The target is a cytotoxic translational repressor of a toxin-antitoxin stability system from Methylobacterium.

Target sequence: MSRTVTPTPAFIKASKSLPPHRQKAAAWALSKFMRDPILPSLDFRSLAGASGYHIIDPGSGDRIILRRLDDEAFEAVDVGPHDNIYRAWNRR

Starting nanobody, numbered sequentially along the chain: QVQLVESGGGLVQVGGSLRLSCVVSGSIFSLLSVGWYRQAPGKRREMVADISRRGRTTYAGSVKGRFTISRDNAKKTSYLQMNNVKPEDTGVYYCRLDGGRSYWGQGTQVTVSS

Predicted structure:
Amino acid sequence: MSRTVTPTPAFIKASKSLPPHRQKAAAWALSKFMRDPILPSLDFRSLAGASGYHIIDPGSGDRIILRRLDDEAFEAVDVGPHDNIYRAWNRR
Amino acid sequence: QVQLVESGGGLVQVGGSLRLSCVVSGSIFSLLSVGWYRQAPGKRREMVADISRRGRTTYAGSVKGRFTISRDNAKKTSYLQMNNVKPEDTGVYYCRLDGGRSYWGQGTQVTVSS
Repeated sequence: MSRTVTPTPAFIKASKSLPPHRQKAAAWALSKFMRDPILPSLDFRSLAGASGYHIIDPGSGDRIILRRLDDEAFEAVDVGPHDNIYRAWNRR
Repeated sequence: QVQLVESGGGLVQVGGSLRLSCVVSGSIFSLLSVGWYRQAPGKRREMVADISRRGRTTYAGSVKGRFTISRDNAKKTSYLQMNNVKPEDTGVYYCRLDGGRSYWGQGTQVTVSS
């Protein structure tokens, strides 16, 4: 069963601030998540303190934040370096 | 069929310790993240800890430094070690397996008394 992941305007803006190879890695990670969310490289997990949000790893020390709409539909809401992502999201 | 059974709940004094267990029937356990959630009367269910398939842990600020989540894939079991418990830790504790699709346990009651 495939999942839908819709990039938000915030995700697109955050992605555009990355070097092109990291932008491609982020897009590839979303494609992998849509096909198989339990792929080990993604390390899909929940974000503590922010109910309904999840993290996957696209590589290169980056993180993608996903917002769950239901078990089959997610939004990609942020991407960036590990420290920036945890700073932005662990305060919510 | 995947079943999750929490145990280890009960009455504990403020400042005390308690260990919760979540035993899972099914090999899918090792493929998914495990979360522990709690719900106090009249409040929404909140996540207290999460451990990813690769063992990466994350904690709610209210429990960081006091609670430790772990998993044992061979026993298909997750543990939540609760130390230095406070009255606000009172609630029903649930485990969750999550890989996009979620599986929940029935919950175990933890009551912190002074």

All structures and binding outcomes here are computed predictions, not laboratory measurements.

The first step makes Gly99→Trp and Gly100→Lys in the binder's CDR3. Gly99 grazes target Arg3, Pro37, Ile38 and Phe44, while the backbone of Gly100 hydrogen-bonds to target Arg68. The takeaway is that predicted binding deteriorates sharply, and the starting design remains the incumbent, the best so far. No reliable pose emerges. Large side chains may crowd this loop, and lysine brings positive charge toward the target's arginines.

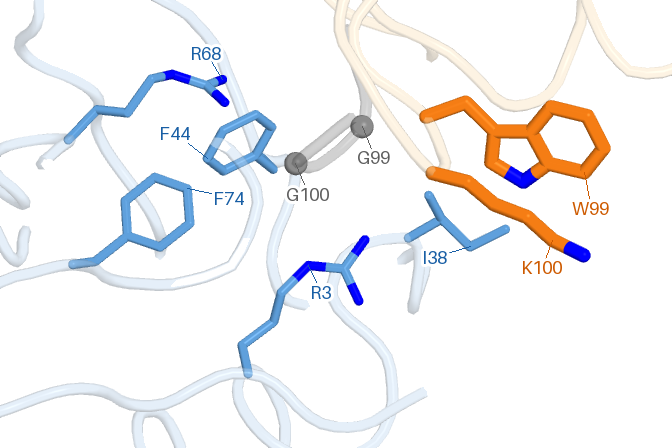
Gly99→Trp and Gly100→Lys, overlaid on the earlier pose near target Arg3, Phe44 and Arg68, with old side chains gray, new ones orange and target residues blue. Throughout, dashed lines are the polar contacts of just the one model drawn; only those that persist from model to model count as bonds in the text.

Arg96→Asp and Asp98→Asn alter the charges of CDR3. Arg96 lies near the like-charged target Arg68, whereas Asp98 forms a salt bridge with it and packs against target Phe44. In silico, affinity falls far below the incumbent's. The variant cannot be placed with confidence. Neutral asparagine cannot keep the salt bridge, and an acid at 96 apparently does not compensate.

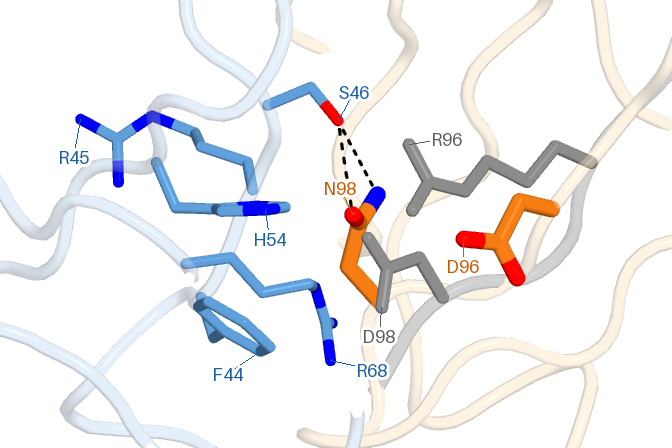
Arg96→Asp and Asp98→Asn near target Phe44 and Arg68.

The next step pairs Ser52→Tyr in CDR2 with Arg96→Trp. Ser52 hydrogen-bonds to target Asp43 and rests against target Arg45; Arg96 neighbors target Arg68. Owing to these substitutions, the modelled complex weakens. Tyr52 preserves serine's contacts, and Trp96 only brushes the target. Despite gains elsewhere in CDR3, binder Ser33 loses target Arg45, binder Met47 loses target Ala48, and binder Asp50 trades the backbone of target Ser46 for its side chain. The added bulk may disturb the neighboring fit.

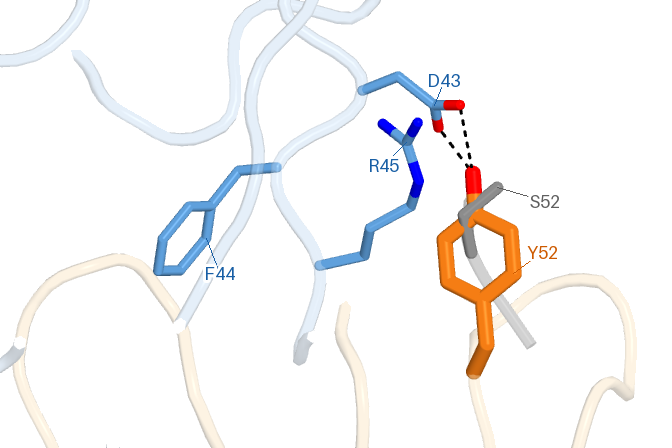
Ser52→Tyr beside target Asp43, Phe44 and Arg45.

Asp50→Asn and Arg56→Lys both fall in CDR2. Asp50 packs against target Ser46 and hydrogen-bonds to its backbone. Arg56 forms salt bridges with target Asp43 and Asp57 and packs against target Arg45, despite repulsion from that residue and target Arg63. The predicted effect is a severe impairment, with no dependable pose. Lysine keeps the charge but lacks arginine's broad guanidinium group, which may be needed to span the acids. Neutralizing Asp50 could also contribute.

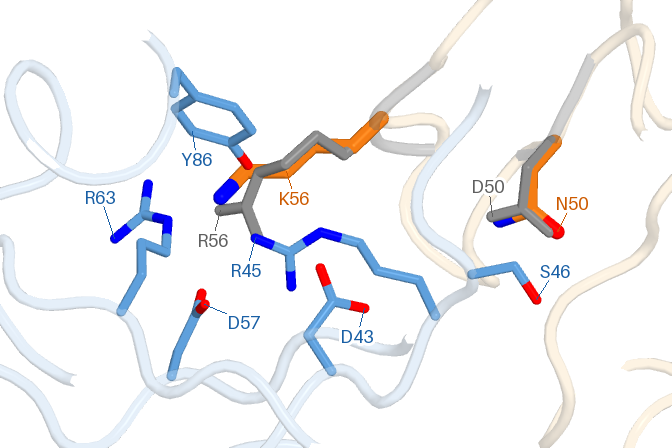
Asp50→Asn and Arg56→Lys, overlaid on the earlier pose near target Asp43, Ser46 and Asp57.

Ile28→Leu changes a CDR1 residue with no steady target contact, and Thr58→Ser changes a CDR2 residue that packs against target Ala48. Against the target, this form is predicted to perform better, and it becomes the incumbent. Leu28 still makes no lasting contact, but Ser58 hydrogen-bonds to the backbone of target Ala48. Shedding a methyl group may let the hydroxyl approach this loop, although the substitutions are not tested separately.

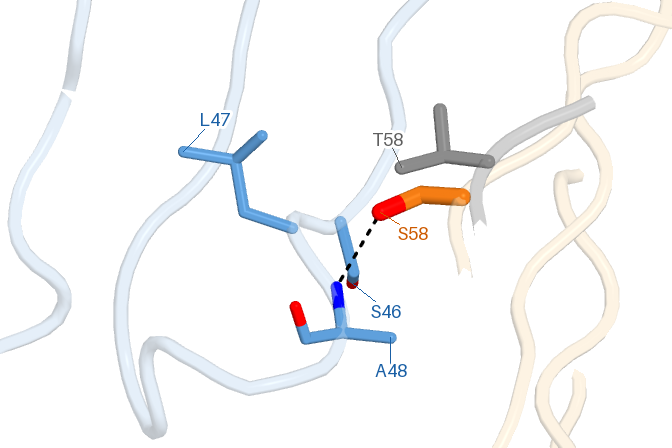
Thr58→Ser beside target Ser46, Leu47 and Ala48.

Ser58→Val replaces that hydroxyl-bearing residue, while Gly99→Asp adds an acid where the binder skims target Arg3, Pro37, Ile38 and Phe44. With this pair, the predicted association deteriorates greatly. No convincing pose is found. Valine's side chain cannot hydrogen-bond, and aspartate may sit poorly among the nonpolar neighbors of position 99.

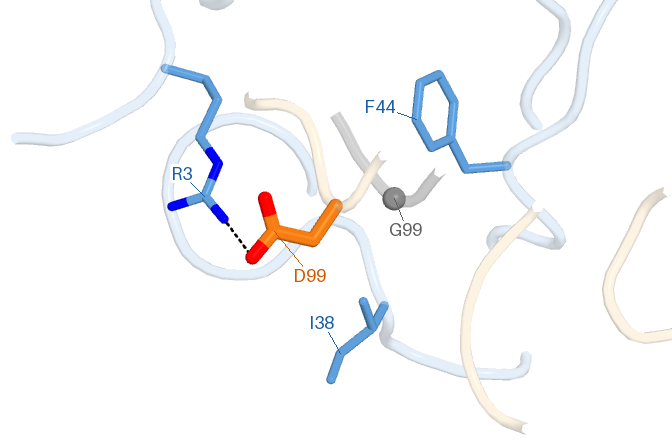
Gly99→Asp near target Arg3, Ile38 and Phe44.

Leu31→Met and Leu32→Met change CDR1 residues that both pack against target Ile38. Here the takeaway is that predicted binding improves, and this variant is the incumbent going forward. Met31 keeps the packing, while Met32 makes only glancing contact. A flexible, unbranched side chain may suit this hydrophobic spot, but the contacts do not explain the gain.

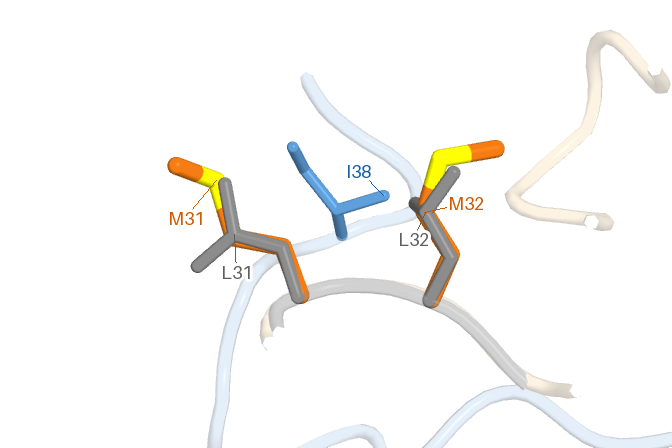
Leu31→Met and Leu32→Met beside target Ile38.

Ser52→Pro and Arg56→Tyr return to CDR2, where both original residues bond to target Asp43 and lie against target Arg45. The variant's computed affinity drops far below the incumbent's. Its placement is uncertain. Proline has no hydroxyl and constrains the backbone, and tyrosine cannot form salt bridges, so either could undo the grip on target Asp43.

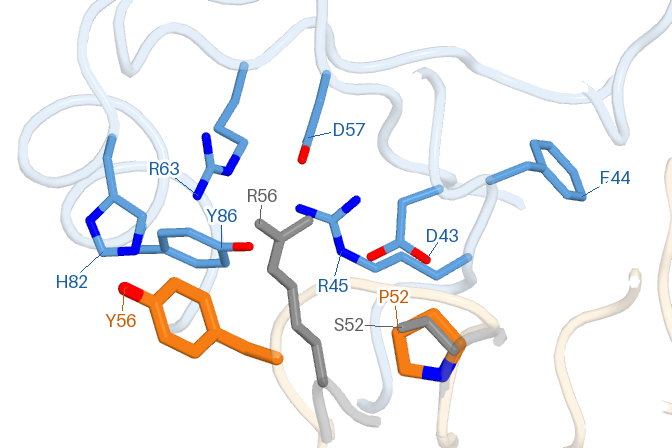
Ser52→Pro and Arg56→Tyr, overlaid on the earlier pose near target Asp43, Arg45 and Asp57.

Arg53→Lys comes with Tyr59→Val, both in CDR2. Arg53 hydrogen-bonds to the backbone of target Ile38 and packs against target Pro40; Tyr59 has only marginal contact with target Ala48. With these substitutions, the modelled complex weakens. Lys53 retains the hydrogen bond but loses the packing, and Val59 remains peripheral. Arginine's flat end may cover the proline better, though the change at 59 could also matter.

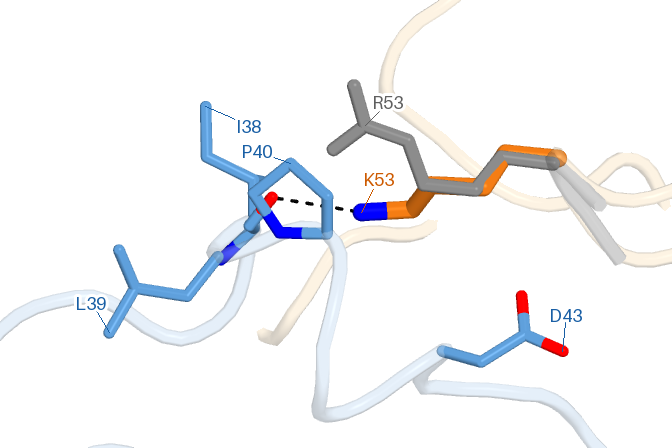
Arg53→Lys near target Ile38, Pro40 and Asp43.

Arg53→Val revisits the contact with target Ile38 and Pro40, alongside Arg101→Val, at a CDR3 position that brushes target Asp71. A large impairment is the predicted result. Val53 loses both contacts and merely grazes target Asp43, Val101 skims target Arg3 and Arg68, and binder Ser33 leaves target Arg45. Valine at 53 is probably too short, and its side chain offers no hydrogen-bond donor.

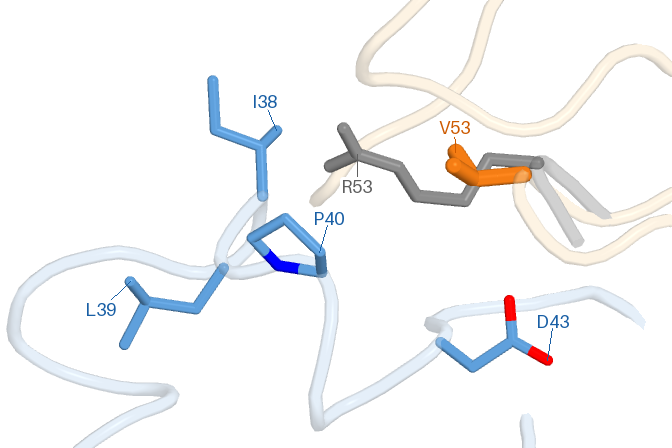
Arg53→Val near target Ile38, Pro40 and Asp43.

Asp98→Tyr and Gly100→Trp put aromatic rings at the CDR3 positions that bond to target Arg68. This form is expected to perform far worse than the incumbent. The prediction settles on no trustworthy pose. Losing the salt bridge and crowding the loop are both plausible causes.

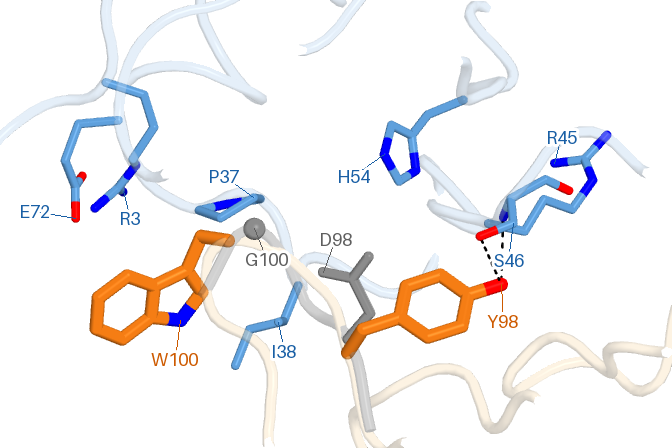
Asp98→Tyr and Gly100→Trp near target Arg3, Ile38 and His54.

Arg53→Ser shortens the side chain reaching target Ile38 and Pro40, and Gly99→Asp again modifies the residue skimming target Pro37, Ile38 and Phe44. With both in place, the modelled association deteriorates markedly. Asp99 gains a salt bridge and a backbone hydrogen bond with target Arg3. However, Ser53 only grazes target Asp43, and binder Ser33 loses target Arg45. An attractive new charge pair apparently cannot offset these losses.

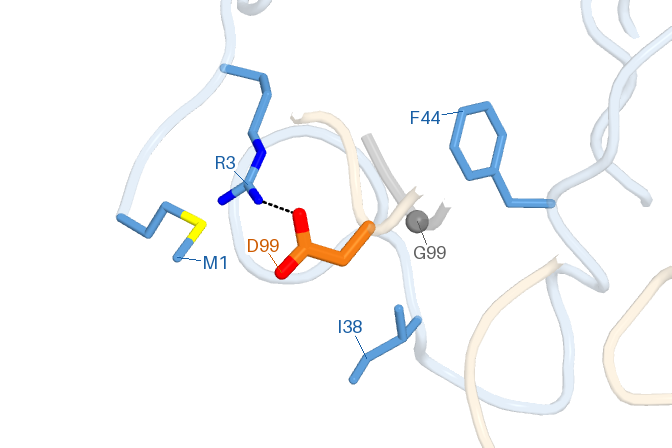
Gly99→Asp near target Arg3, Ile38 and Phe44.

Ser33→Asn changes a CDR1 residue packed against target Arg45, while Arg53→Tyr tries a ring at the contact with target Ile38 and Pro40. The upshot is much poorer predicted binding. The pose shifts: Asn33 hydrogen-bonds to the backbone of target Phe44, and Tyr53 to target Asp43. Other contacts form too, but binder Met47 loses target Ser46 and Ala48, and binder Asp50 loses its backbone bond to target Ser46. The new bonds seem to come at the expense of the original fit.

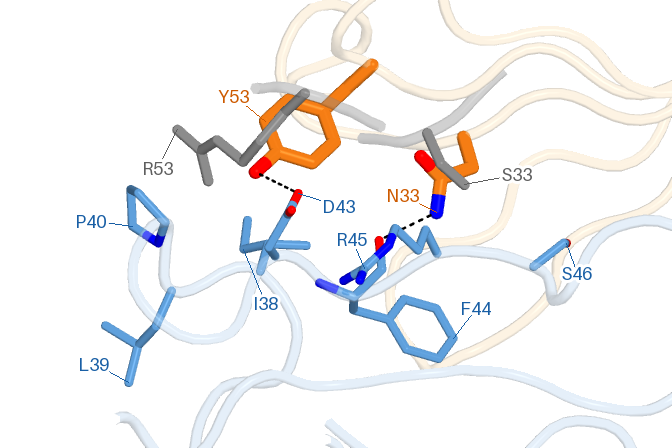
Ser33→Asn and Arg53→Tyr near target Ile38, Asp43, Phe44 and Arg45.

Met31→Leu restores the original residue against target Ile38, and Ser58→Asn replaces the serine bonded to the backbone of target Ala48. In silico, affinity declines steeply relative to the incumbent. Leu31 keeps its packing, but Asn58 rests on target Ala48 without the hydrogen bond. Despite some gains elsewhere, binder Ser33 loses target Arg45, and binder Met47 loses target Ser46 and Ala48. Since earlier designs tolerate Leu31, the larger residue at 58 is the likelier cause.

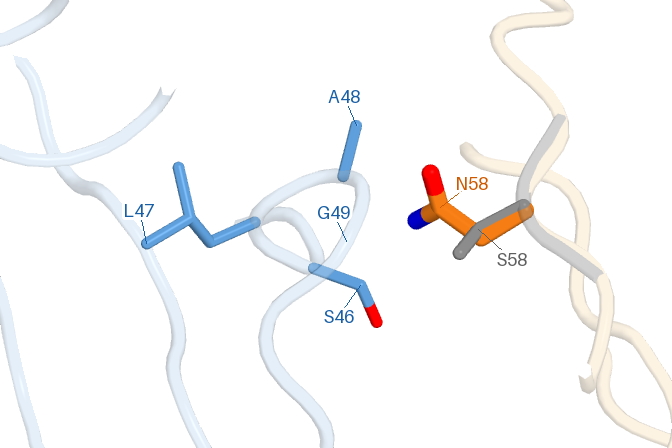
Ser58→Asn near target Ser46 and Ala48, with the old binder overlaid on the new pose.

Leu28→Thr alters a residue without steady target contact. It accompanies Arg54→Leu in CDR2, where arginine packs against target Asp43 and hydrogen-bonds to it through its own backbone. Owing to this pair, the complex is predicted to weaken greatly. No pose is credible. Leucine may be a poor neighbor for the acid, though Thr28 could also unsettle CDR1.

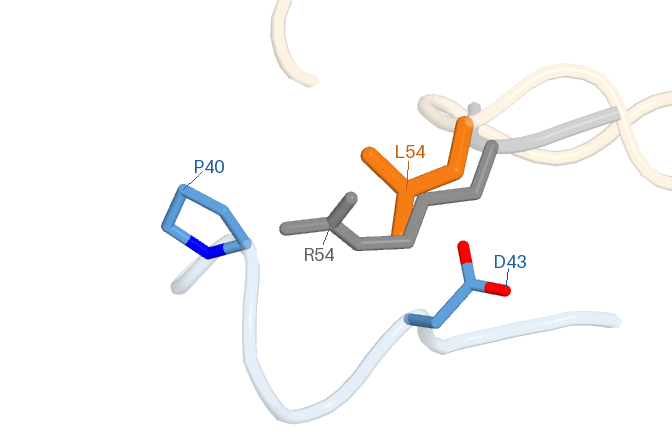
Arg54→Leu near target Pro40 and Asp43.

Gly100→Ser and Arg101→Pro change the CDR3 residues that bond to target Arg68 and brush target Asp71, respectively. The forecast is a severe impairment. Ser100 gives up target Arg68 for hydrogen bonds to target Arg3 and the backbone of target Asp71. Pro101 stays peripheral, and binder Asp98 gains a hydrogen bond to target His54. The loop may need glycine's flexibility, which an adjacent proline would further restrict.

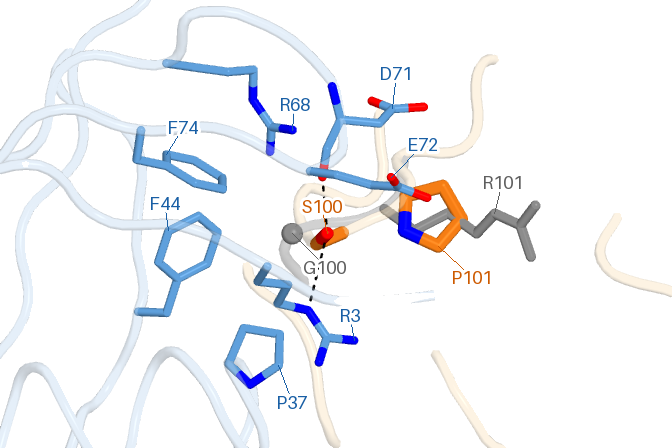
Gly100→Ser and Arg101→Pro near target Arg3, Arg68 and Asp71.

The best design overall carries Ile28→Leu, Leu31→Met, Leu32→Met and Thr58→Ser. It is predicted to bind far better than the start, with moderate confidence in the modelled interface.

Its sequence is: QVQLVESGGGLVQVGGSLRLSCVVSGSLFSMMSVGWYRQAPGKRREMVADISRRGRTSYAGSVKGRFTISRDNAKKTSYLQMNNVKPEDTGVYYCRLDGGRSYWGQGTQVTVSS

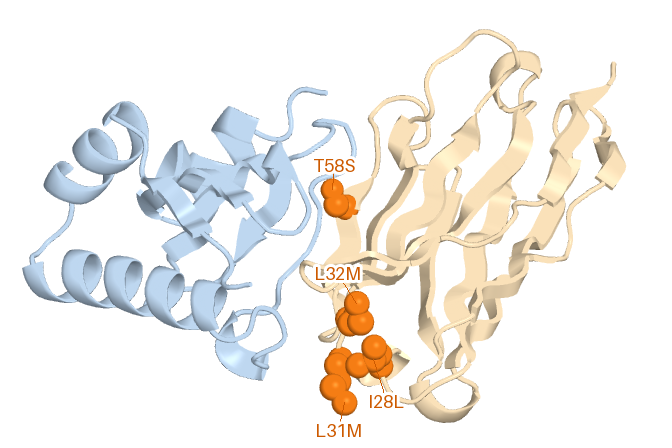
The final complex, with the target pale blue, the binder pale orange and the side chains that differ from the start as orange spheres.

The predictions favor a binder that follows the target from Ile38 to Ala48, chiefly through CDR2. They favor Arg53 reaching target Ile38 and Pro40, and Ser52, Arg54 and Arg56 surrounding target Asp43, with Arg56 also meeting target Asp57. Binder Asp50 and a small hydroxyl at 58 suit the backbone of target Ser46 and Ala48. Packing comes from a flexible hydrophobic residue at 31, a small Ser33 and framework Met47. In CDR3, an acid at 98 and glycine at 100 hold target Arg68.

Because every step pairs substitutions, individual preferences remain inferences. Even so, the predictions argue against replacing the CDR2 arginines, neutralizing the binder's interface aspartates, enlarging the CDR3 glycines, or gaining new hydrogen bonds at the cost of the fit along target Arg45 to Ala48.